Reshaping a nanobody against a ribonuclease P protein

This site posed a problem of mixed chemistry. On the ribonuclease P protein component from Chloroflexota, a partly nonpolar helical surface lay beside loops bearing charged side chains and exposed backbone. A binder had to cover the nonpolar parts while supplying partners for the polar groups it took away from water. All the structures and outcomes described here came from computation, and none was measured in an experiment.

The target sequence: MERKKRLNRTTDIQRVRQKGKSFPHPLLVLIVLSGEDQPECQIGVIATKSIGGAVERNRAKRLIRVSVDEVINTIRPDVKALIIARKPIVQADVSEVSAALHLMIHKAKICI

The starting nanobody: QVQLQESGGGLVQAGGSLRLSCAASGNISSILAMGWYRQAPGKEREFVASIDSDGDTNYADSVKGRFTISRDNAKNTVYLQMNSLKPEDTAVYYCAVVVPGASYPYALIRYWGQGTQVTVSS

In silico complex, binder last:
């Protein structure tokens, strides 16, 4: 995932959590905030200790980032989004994570 | 498959107006979103405006208040009214349309037009 498209500032993450619209799935939650003044969309990936240890968290982030890269060029630039891993993701393969993420992105109506 | 035909580009003086049109034709069951991108020489293609199936619009900050996107669902056509044009708006403008893919909602298909040149002289 390209550096310019990473949502990593704490204040931006907090604002998306507080004001964004949630799209839940058993494997992950997508939170979307539209109307942002920015040249590129910004996507953050979060895996908390609630899903497992460092190995499990790093794998979850990797699967989510690979899945995001498949569609990121269709996401509108005015979008800030967070993707939060949920515990069942530790048992999922990349195709299951990709299907889950694509479904939530399309339900959020953020592609053009 | 879907074909897109842009029209309405041209040469205009700064402060002037143009209206772009993009008509979608072919095997279309529904259109989920329509919009415009632009690409100036030596730059990456950038988002301009979009309108979704609910009629919700989104604009790049550089065009807010000057450009207005609209659609005519009966004609499968999207329009971009460009007012108060600046030399910085000079670019090739591309229509984009998103339709359901075979495994919708898991897949979408995006189609691009061939582009129409907009040139704003000072």
């Amino acid at each position: 995932m390209e550096r310019k498209k990473r949502l990593n500032r704490t204040t931006d993450i907090q604002r998306v959590r507080q004001k964004g619209k949630s799209f839940p799935h058993p494997l992950l939650v997508l939170i979307v905030l539209s109307g942002e003044d920015q040249p590129e969309c910004q996507i953050g990936v979060i895996a908390t200790k609630s899903i497992g240890g460092a190995v499990e968290r790093n794998r979850a982030k990797r699967l989510i980032r690979v899945s995001v890269d498949e569609v990121i060029n269709t996401i509108r630039p005015d979008v800030k989004a967070l993707i939060i891993a949920r515990k069942p993701i530790v048992q999922a393969d990349v195709s299951e994570v990709s299907a889950a993420l694509h479904l939530m992105i399309h339900k959020a109506k953020i592609c053009i | 498959q879907v074909q897109l035909q842009e029209s309405g580009g041209g040469l205009v003086q700064a402060g002037g107006s143009l209206r772009l049109s993009c008509a979608a034709s072919g095997n279309i069951s529904s259109i989920l979103a329509m919009g415009w991108y632009r690409q100036a020489p030596g730059k990456e293609r950038e988002f301009v405006a979009s309108i979704d199936s609910d009629g919700d619009t989104n604009y790049a900050d550089s065009v807010k208040g000057r450009f207005t996107i609209s659609r005519d669902n009966a004609k499968n056509t999207v329009y971009l009214q460009m007012n108060s044009l600046k030399p910085e708006d000079t670019a090739v403008y591309y229509c984009a349309v998103v339709v359901p893919g075979a495994s919708y909602p898991y897949a979408l298909i995006r189609y691009w037009g061939q582009g129409t040149q907009v040139t704003v002289s000072s």

Residues were numbered sequentially along each chain, without an antibody numbering scheme. At the start, the nanobody's Y37, F47, S50, V98 and R110 gathered around the target's last residue, I112. Its CDR2 loop reached target R76 and K109, while CDR3 lay along the helix bearing target A99, L103 and H106. Each step swapped residues in the working design, the best nanobody up to that point, and was judged against it.

Step 1. G35S in CDR1, with D52K and D54G in CDR2, brought a large predicted loss. G35 had grazed target I112, D52 had grazed target K109, and D54 had formed a salt bridge with that lysine. The variant had no reliable pose. Removing two acids and adding a positive charge near a lysine was plausibly unfavorable, but the three swaps could not be separated, and all were dropped.

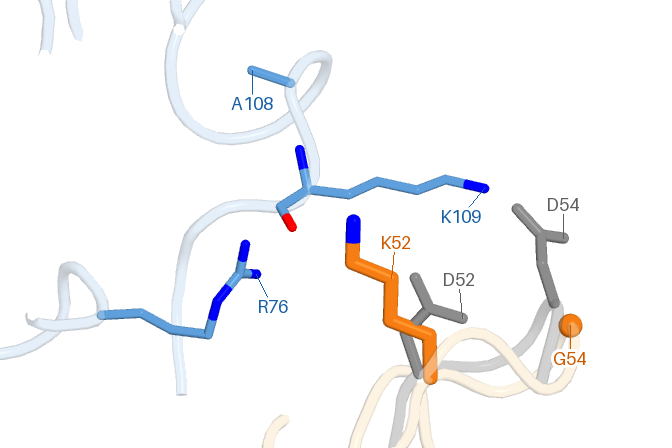
D52K and D54G overlaid on the earlier pose near target R76, A108 and K109, with old side chains in gray, new ones in orange and target residues in blue. Dashes in these pictures mark polar contacts in a single prediction; some don't hold up in repeat predictions, and the text doesn't count them.

Step 2. With S53R and N58G in CDR2 and R110D in CDR3, the nanobody underperformed badly in silico. S53 had only brushed target K109, and N58 had rested against target R76. R110 had hydrogen-bonded to the backbone of target N73 and I112 while lying against T74 and I112. Aspartate cannot donate such bonds, which made it a suspect, though no dependable pose emerged and any of the three could have contributed.

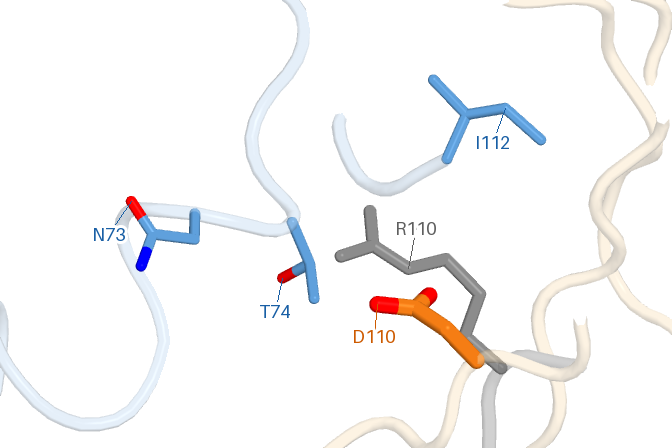
R110D overlaid on the earlier pose, with target N73, T74 and I112.

Step 3. The predicted effect of Y104S, in CDR3, was negative. The tyrosine had made no consistent contact with the target, yet with serine the complex could no longer be placed with confidence. The contacts did not explain this result, and the tyrosine stayed.

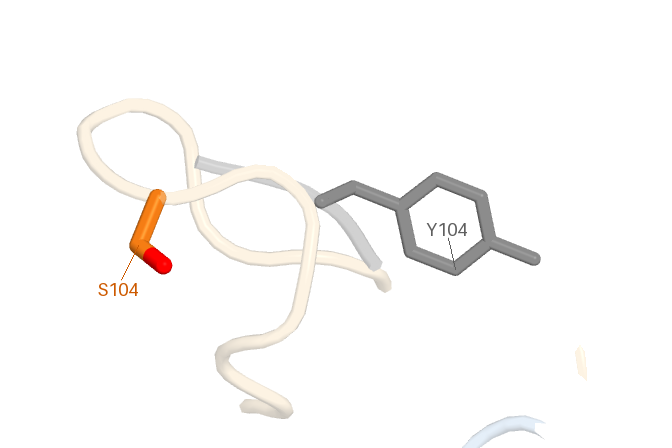
Y104S overlaid on the earlier pose, with no target residue close enough to be drawn.

Step 4. Three CDR3 swaps, P105D, Y106H and L108V, together produced a steep predicted loss. P105 had touched target L103 and bonded through its backbone to target H106. Y106 had covered target A99 and L103, and L108 had leaned on target H106 and C111. No trustworthy pose remained. Making this stretch more polar while shortening the leucine probably spoiled its fit to the helix, although no single swap could be blamed.

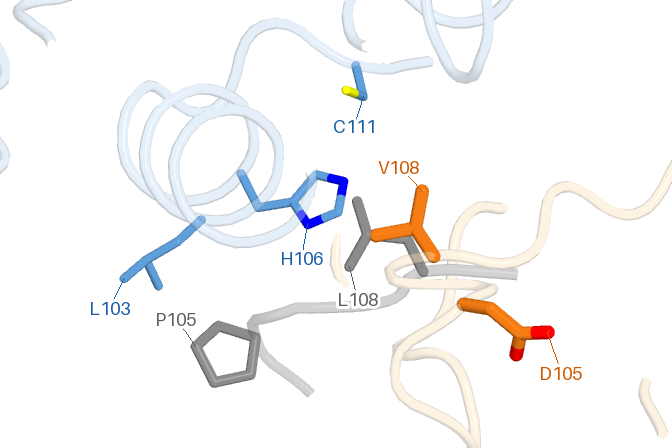
L108V and P105D overlaid on the earlier pose, beside target L103, H106 and C111.

Step 5. L108M, in CDR3, left the prediction essentially unchanged. Methionine lay against target H106 and C111 just as leucine had, as might be expected of two similarly sized nonpolar side chains. Nearby, the nanobody's Y104 gained a hydrogen bond to target H106 while P105 lost its backbone bond to that residue. The working design kept leucine.

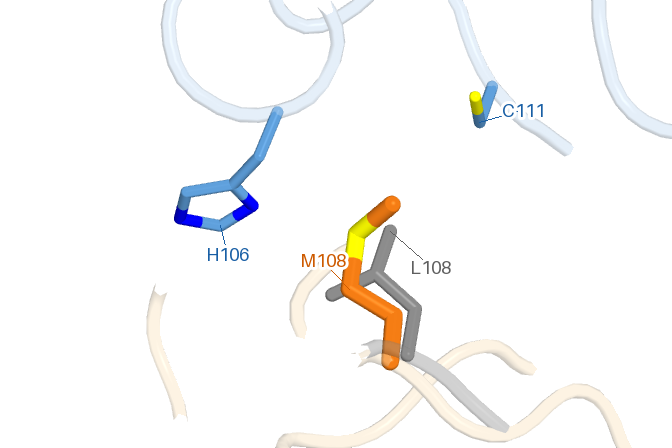
L108M with target H106 and C111.

Step 6. D54Y, in CDR2, underperformed by a wide margin in silico. The aspartate had paired with the positive charge of target K109, whereas tyrosine offered a bulky neutral ring, and the variant found no convincing pose. This time the swap stood alone, suggesting that a small acidic residue suited this edge of the site. D54 was retained.

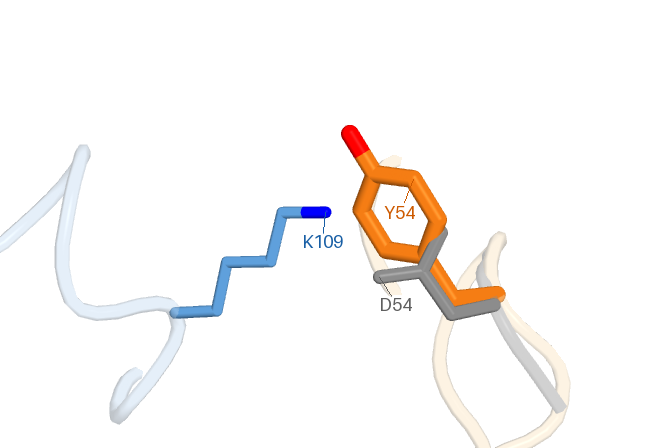
D54Y overlaid on the earlier pose, next to target K109.

Step 7. N58S, also in CDR2, gave a predicted gain. Asparagine had simply rested on target R76, but serine hydrogen-bonded to both R76 and D78. A hydroxyl can donate and accept hydrogen bonds, and the shorter side chain apparently set it at a good distance from this oppositely charged pair. S58 entered the working design.

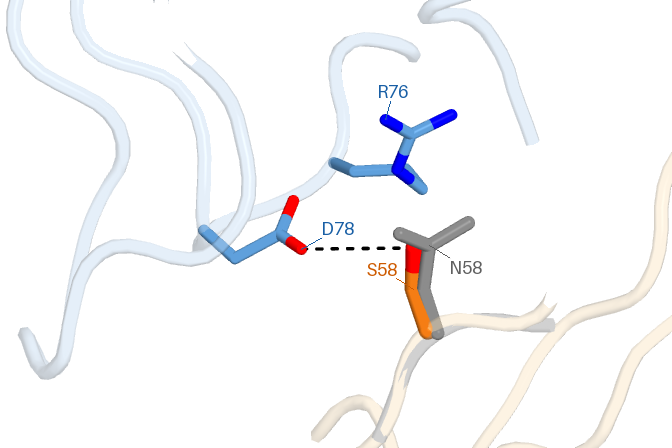
N58S with target R76 and D78.

Step 8. With Y106F in CDR3, the nanobody outperformed the working design in silico. Tyrosine had covered target A99 and L103, while phenylalanine only skimmed target H102, so the ring's own contacts did not explain the gain. Its neighbors rearranged: the nanobody's L32 met target H106, D54 settled against target K109, and Y104 reached target A99, while P105 lost its contacts with target L103 and H106. Removing the hydroxyl may have let the loop sit differently. F106 was carried forward.

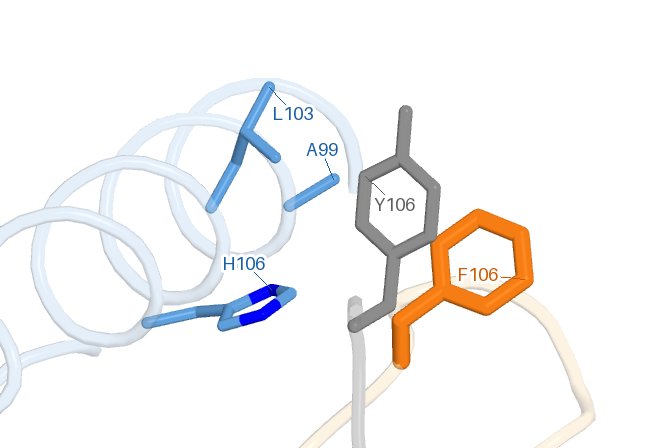
Y106F with target A99, L103 and H106.

Step 9. The predicted effect of A107E, in CDR3, was strongly negative. Alanine had lightly touched target H102, and glutamate found no steady partner. The nanobody's F106 gained contact with target A99 and a backbone bond to target H102, but Y104 and P105 left A99, and L32 left target H106. A longer, charged side chain seemed to unsettle the loop without contributing anything itself, and alanine stayed.

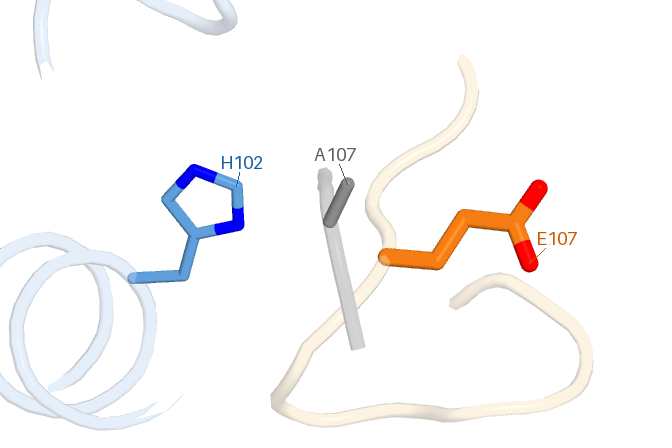
A107E beside target H102.

Step 10. Y104S, now made in the updated working design, led to a large predicted loss. By this stage the tyrosine lay on target S95 and A99 and hydrogen-bonded to the backbone of S95. Serine was probably too short to do either from the same position, and the variant lacked a reliable pose. The swap was set aside.

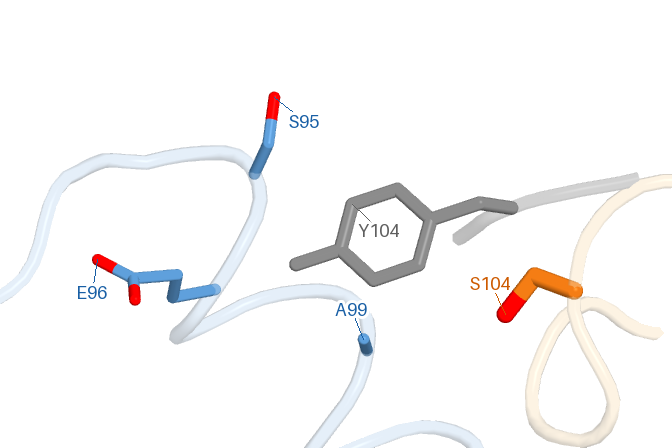
Y104S overlaid on the earlier pose, with target S95, E96 and A99.

Step 11. L108M, likewise revisited, underperformed sharply in silico. Leucine had been touching target C111, and methionine touched both C111 and H106. The nanobody's Y104 gained target H106 and F106 gained target A99, but Y104 and P105 both lost A99, and P105 gave up a backbone bond to target H102. That rearrangement may have been the cost. A swap that had been neutral in one background was harmful in another, and it was not kept.

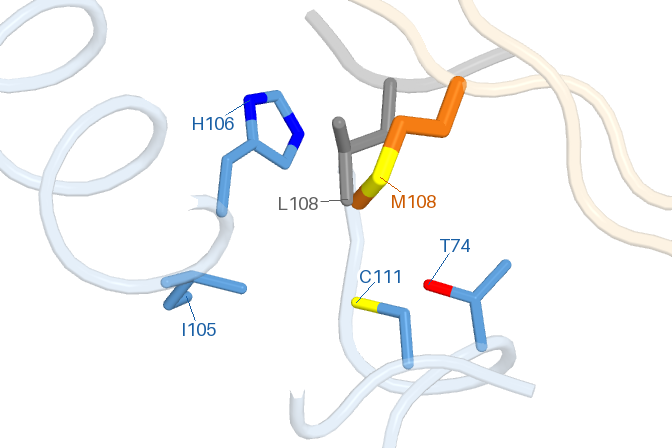
L108M among target T74, I105, H106 and C111.

Step 12. A33S in CDR1, combined with Y104S and L108M in CDR3, delivered a large predicted gain. The pose shifted. Where A33 had barely reached target C111 and I112, S33 hydrogen-bonded to the backbone of C111. Position 104 left target S95 and A99, and its serine bonded to target E70. M108 nestled among target V71, T74, H102 and C111 and made a backbone-to-backbone bond with E70. Elsewhere, the nanobody's Y37 replaced F47 on target P77, D56 replaced D54 against target K109, and D54 bonded to target H106, which L32 had left. Both CDR3 swaps had been losses on their own, so the gain seemed to depend on a new arrangement that suited them. A33S was never tried alone and could not be given the credit. All three joined the working design.

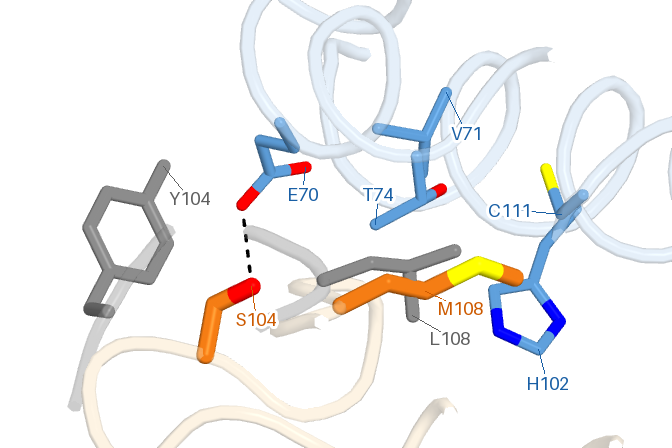
L108M and Y104S, with the old binder laid onto the new pose, near target E70, V71, T74, H102 and C111.

Step 13. For V98S, in CDR3, the predicted effect was heavily negative. Valine had sat against target T74 and I112, and with serine no credible pose was found. The likely reason was that a small polar group could not replace the branched hydrocarbon surface that helped enclose the target's isoleucine. Valine stayed.

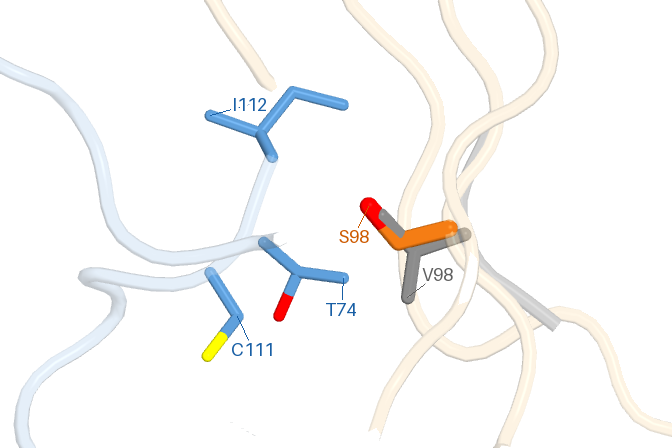
V98S overlaid on the earlier pose, with target T74, C111 and I112.

Step 14. D56Y in CDR2, with F106W and M108F in CDR3, fell far short of the working design in silico. D56 had formed a salt bridge with target K109, F106 had covered target S98, A99 and H102, and M108 had occupied its niche by target V71 and T74. The variant could not be placed reliably. Lost charge pairing, a larger ring and a rigid substitute for methionine were all possible causes, and this step could not distinguish them.

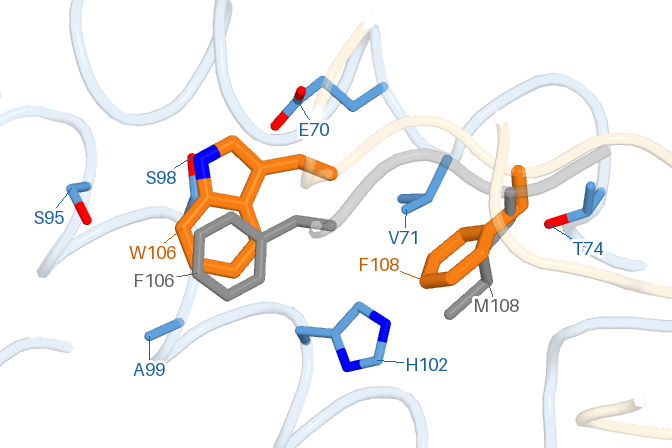
M108F and F106W overlaid on the earlier pose, with target E70, V71, T74, S95, S98, A99 and H102.

Step 15. R110K, in CDR3, resulted in a large predicted loss. Arginine had hydrogen-bonded to the backbone of target N73, T74 and I112. Lysine still lay against T74 and I112, but kept only the bond to I112. Because the charge was unchanged, the comparison pointed to arginine's broad guanidinium group, which can reach several backbone oxygens at once. R110 remained.

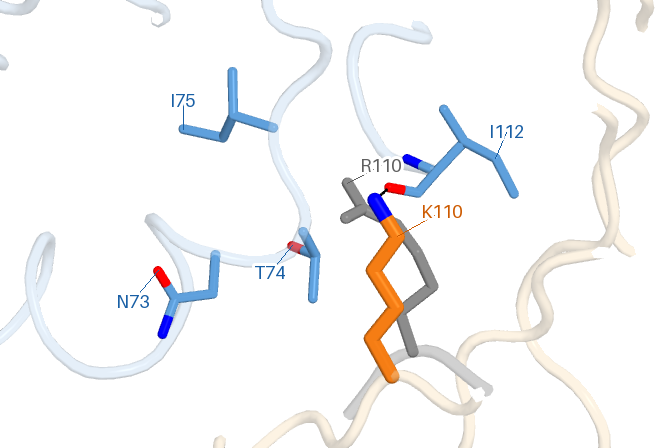
R110K with target N73, T74, I75 and I112.

Step 16. G35I, in CDR1, underperformed severely in silico. Glycine had made only glancing contact with target I112, and the isoleucine variant yielded no dependable pose. What looked like room for extra nonpolar contact may have been space that the target's own side chain needed. Glycine was kept.

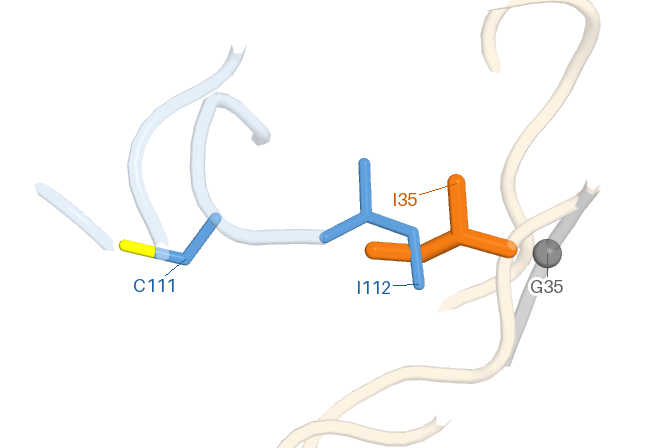
G35I overlaid on the earlier pose, beside target C111 and I112.

Step 17. G35L also brought a large predicted loss. Leucine branches farther from the backbone than isoleucine, yet it too left the complex without a convincing pose in place of glycine's light touch on target I112. Together the two results suggested that bulk was the trouble, whatever its branching.

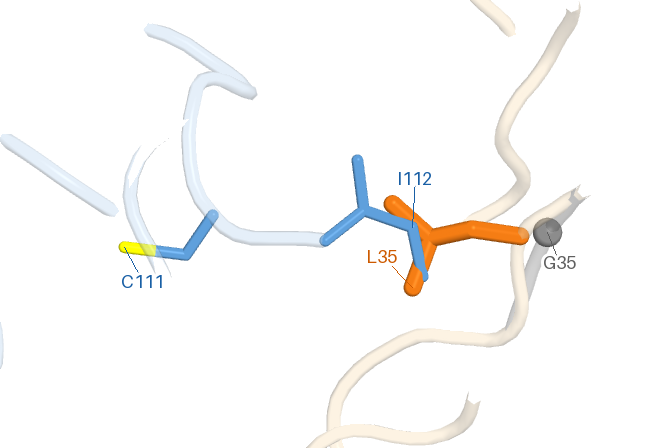
G35L overlaid on the earlier pose, beside target C111 and I112.

Step 18. The predicted effect of S33D in CDR1, with D52Y and T57L in CDR2, was strongly negative. D33 lost the serine's bond to the backbone of target C111, and L57 made no steady contact where threonine had brushed target K109. D52 had only grazed target H106 and K109, whereas Y52 lay against K109 and bonded to target R76 and the backbone of K109 and C111. The nanobody's D54 traded its bond to target H106 for a salt bridge with K109, and E44 reached target P39. An acid facing the target backbone may have outweighed these additions, but the swaps were not separated, and none was kept.

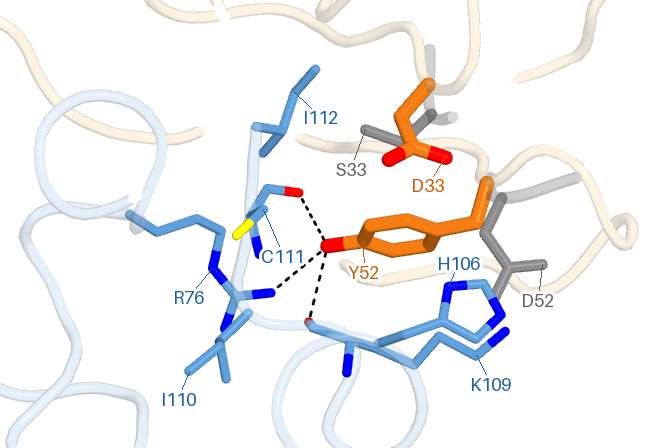
D52Y and S33D with target R76, H106, K109, I110, C111 and I112.

The best design overall was the one from step 12, carrying A33S, N58S, Y104S, Y106F and L108M. It far outperformed the starting nanobody in silico, and its interface was predicted with confidence.

The final sequence: QVQLQESGGGLVQAGGSLRLSCAASGNISSILSMGWYRQAPGKEREFVASIDSDGDTSYADSVKGRFTISRDNAKNTVYLQMNSLKPEDTAVYYCAVVVPGASSPFAMIRYWGQGTQVTVSS

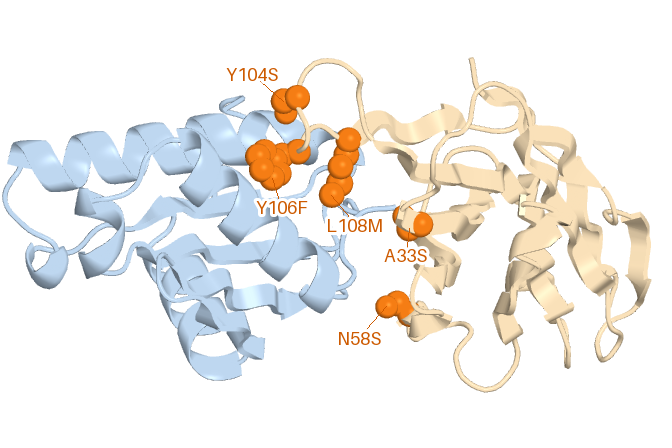
The whole final complex, with the target in pale blue, the binder in pale orange and the side chains that differ from the start as orange spheres.

What the predictions favored, above all, was a close fit around the end of the target chain. The nanobody's Y37, F47, S50, V98 and R110 enclosed target I112, with a nonpolar side chain preferred at 98 and glycine leaving room at 35. Hydrogen-bond donors met the exposed target backbone: S33 at C111, Y37 at I112, and R110 at N73, T74 and I112.

Along the helices, the predictions favored the nanobody's F106 over target S98, A99 and H102, and a flexible, nonpolar M108 among target V71, T74, H102 and C111, with S104 bonding to target E70. The last two paid off only in the combination that included S33. In CDR2, the acids D54 and D56 met target H106 and K109 respectively. Serine was preferred to asparagine at 58, although its bonds to target R76 and D78 were not among the final contacts.

The predictions disfavored bulk at nanobody position 35, tyrosine at 54, serine at 98, glutamate at 107, and even the conservative change to lysine at 110. They also showed that a swap's value could depend on its neighbors and on the pose, so that one rejected alone could still belong in a better combination.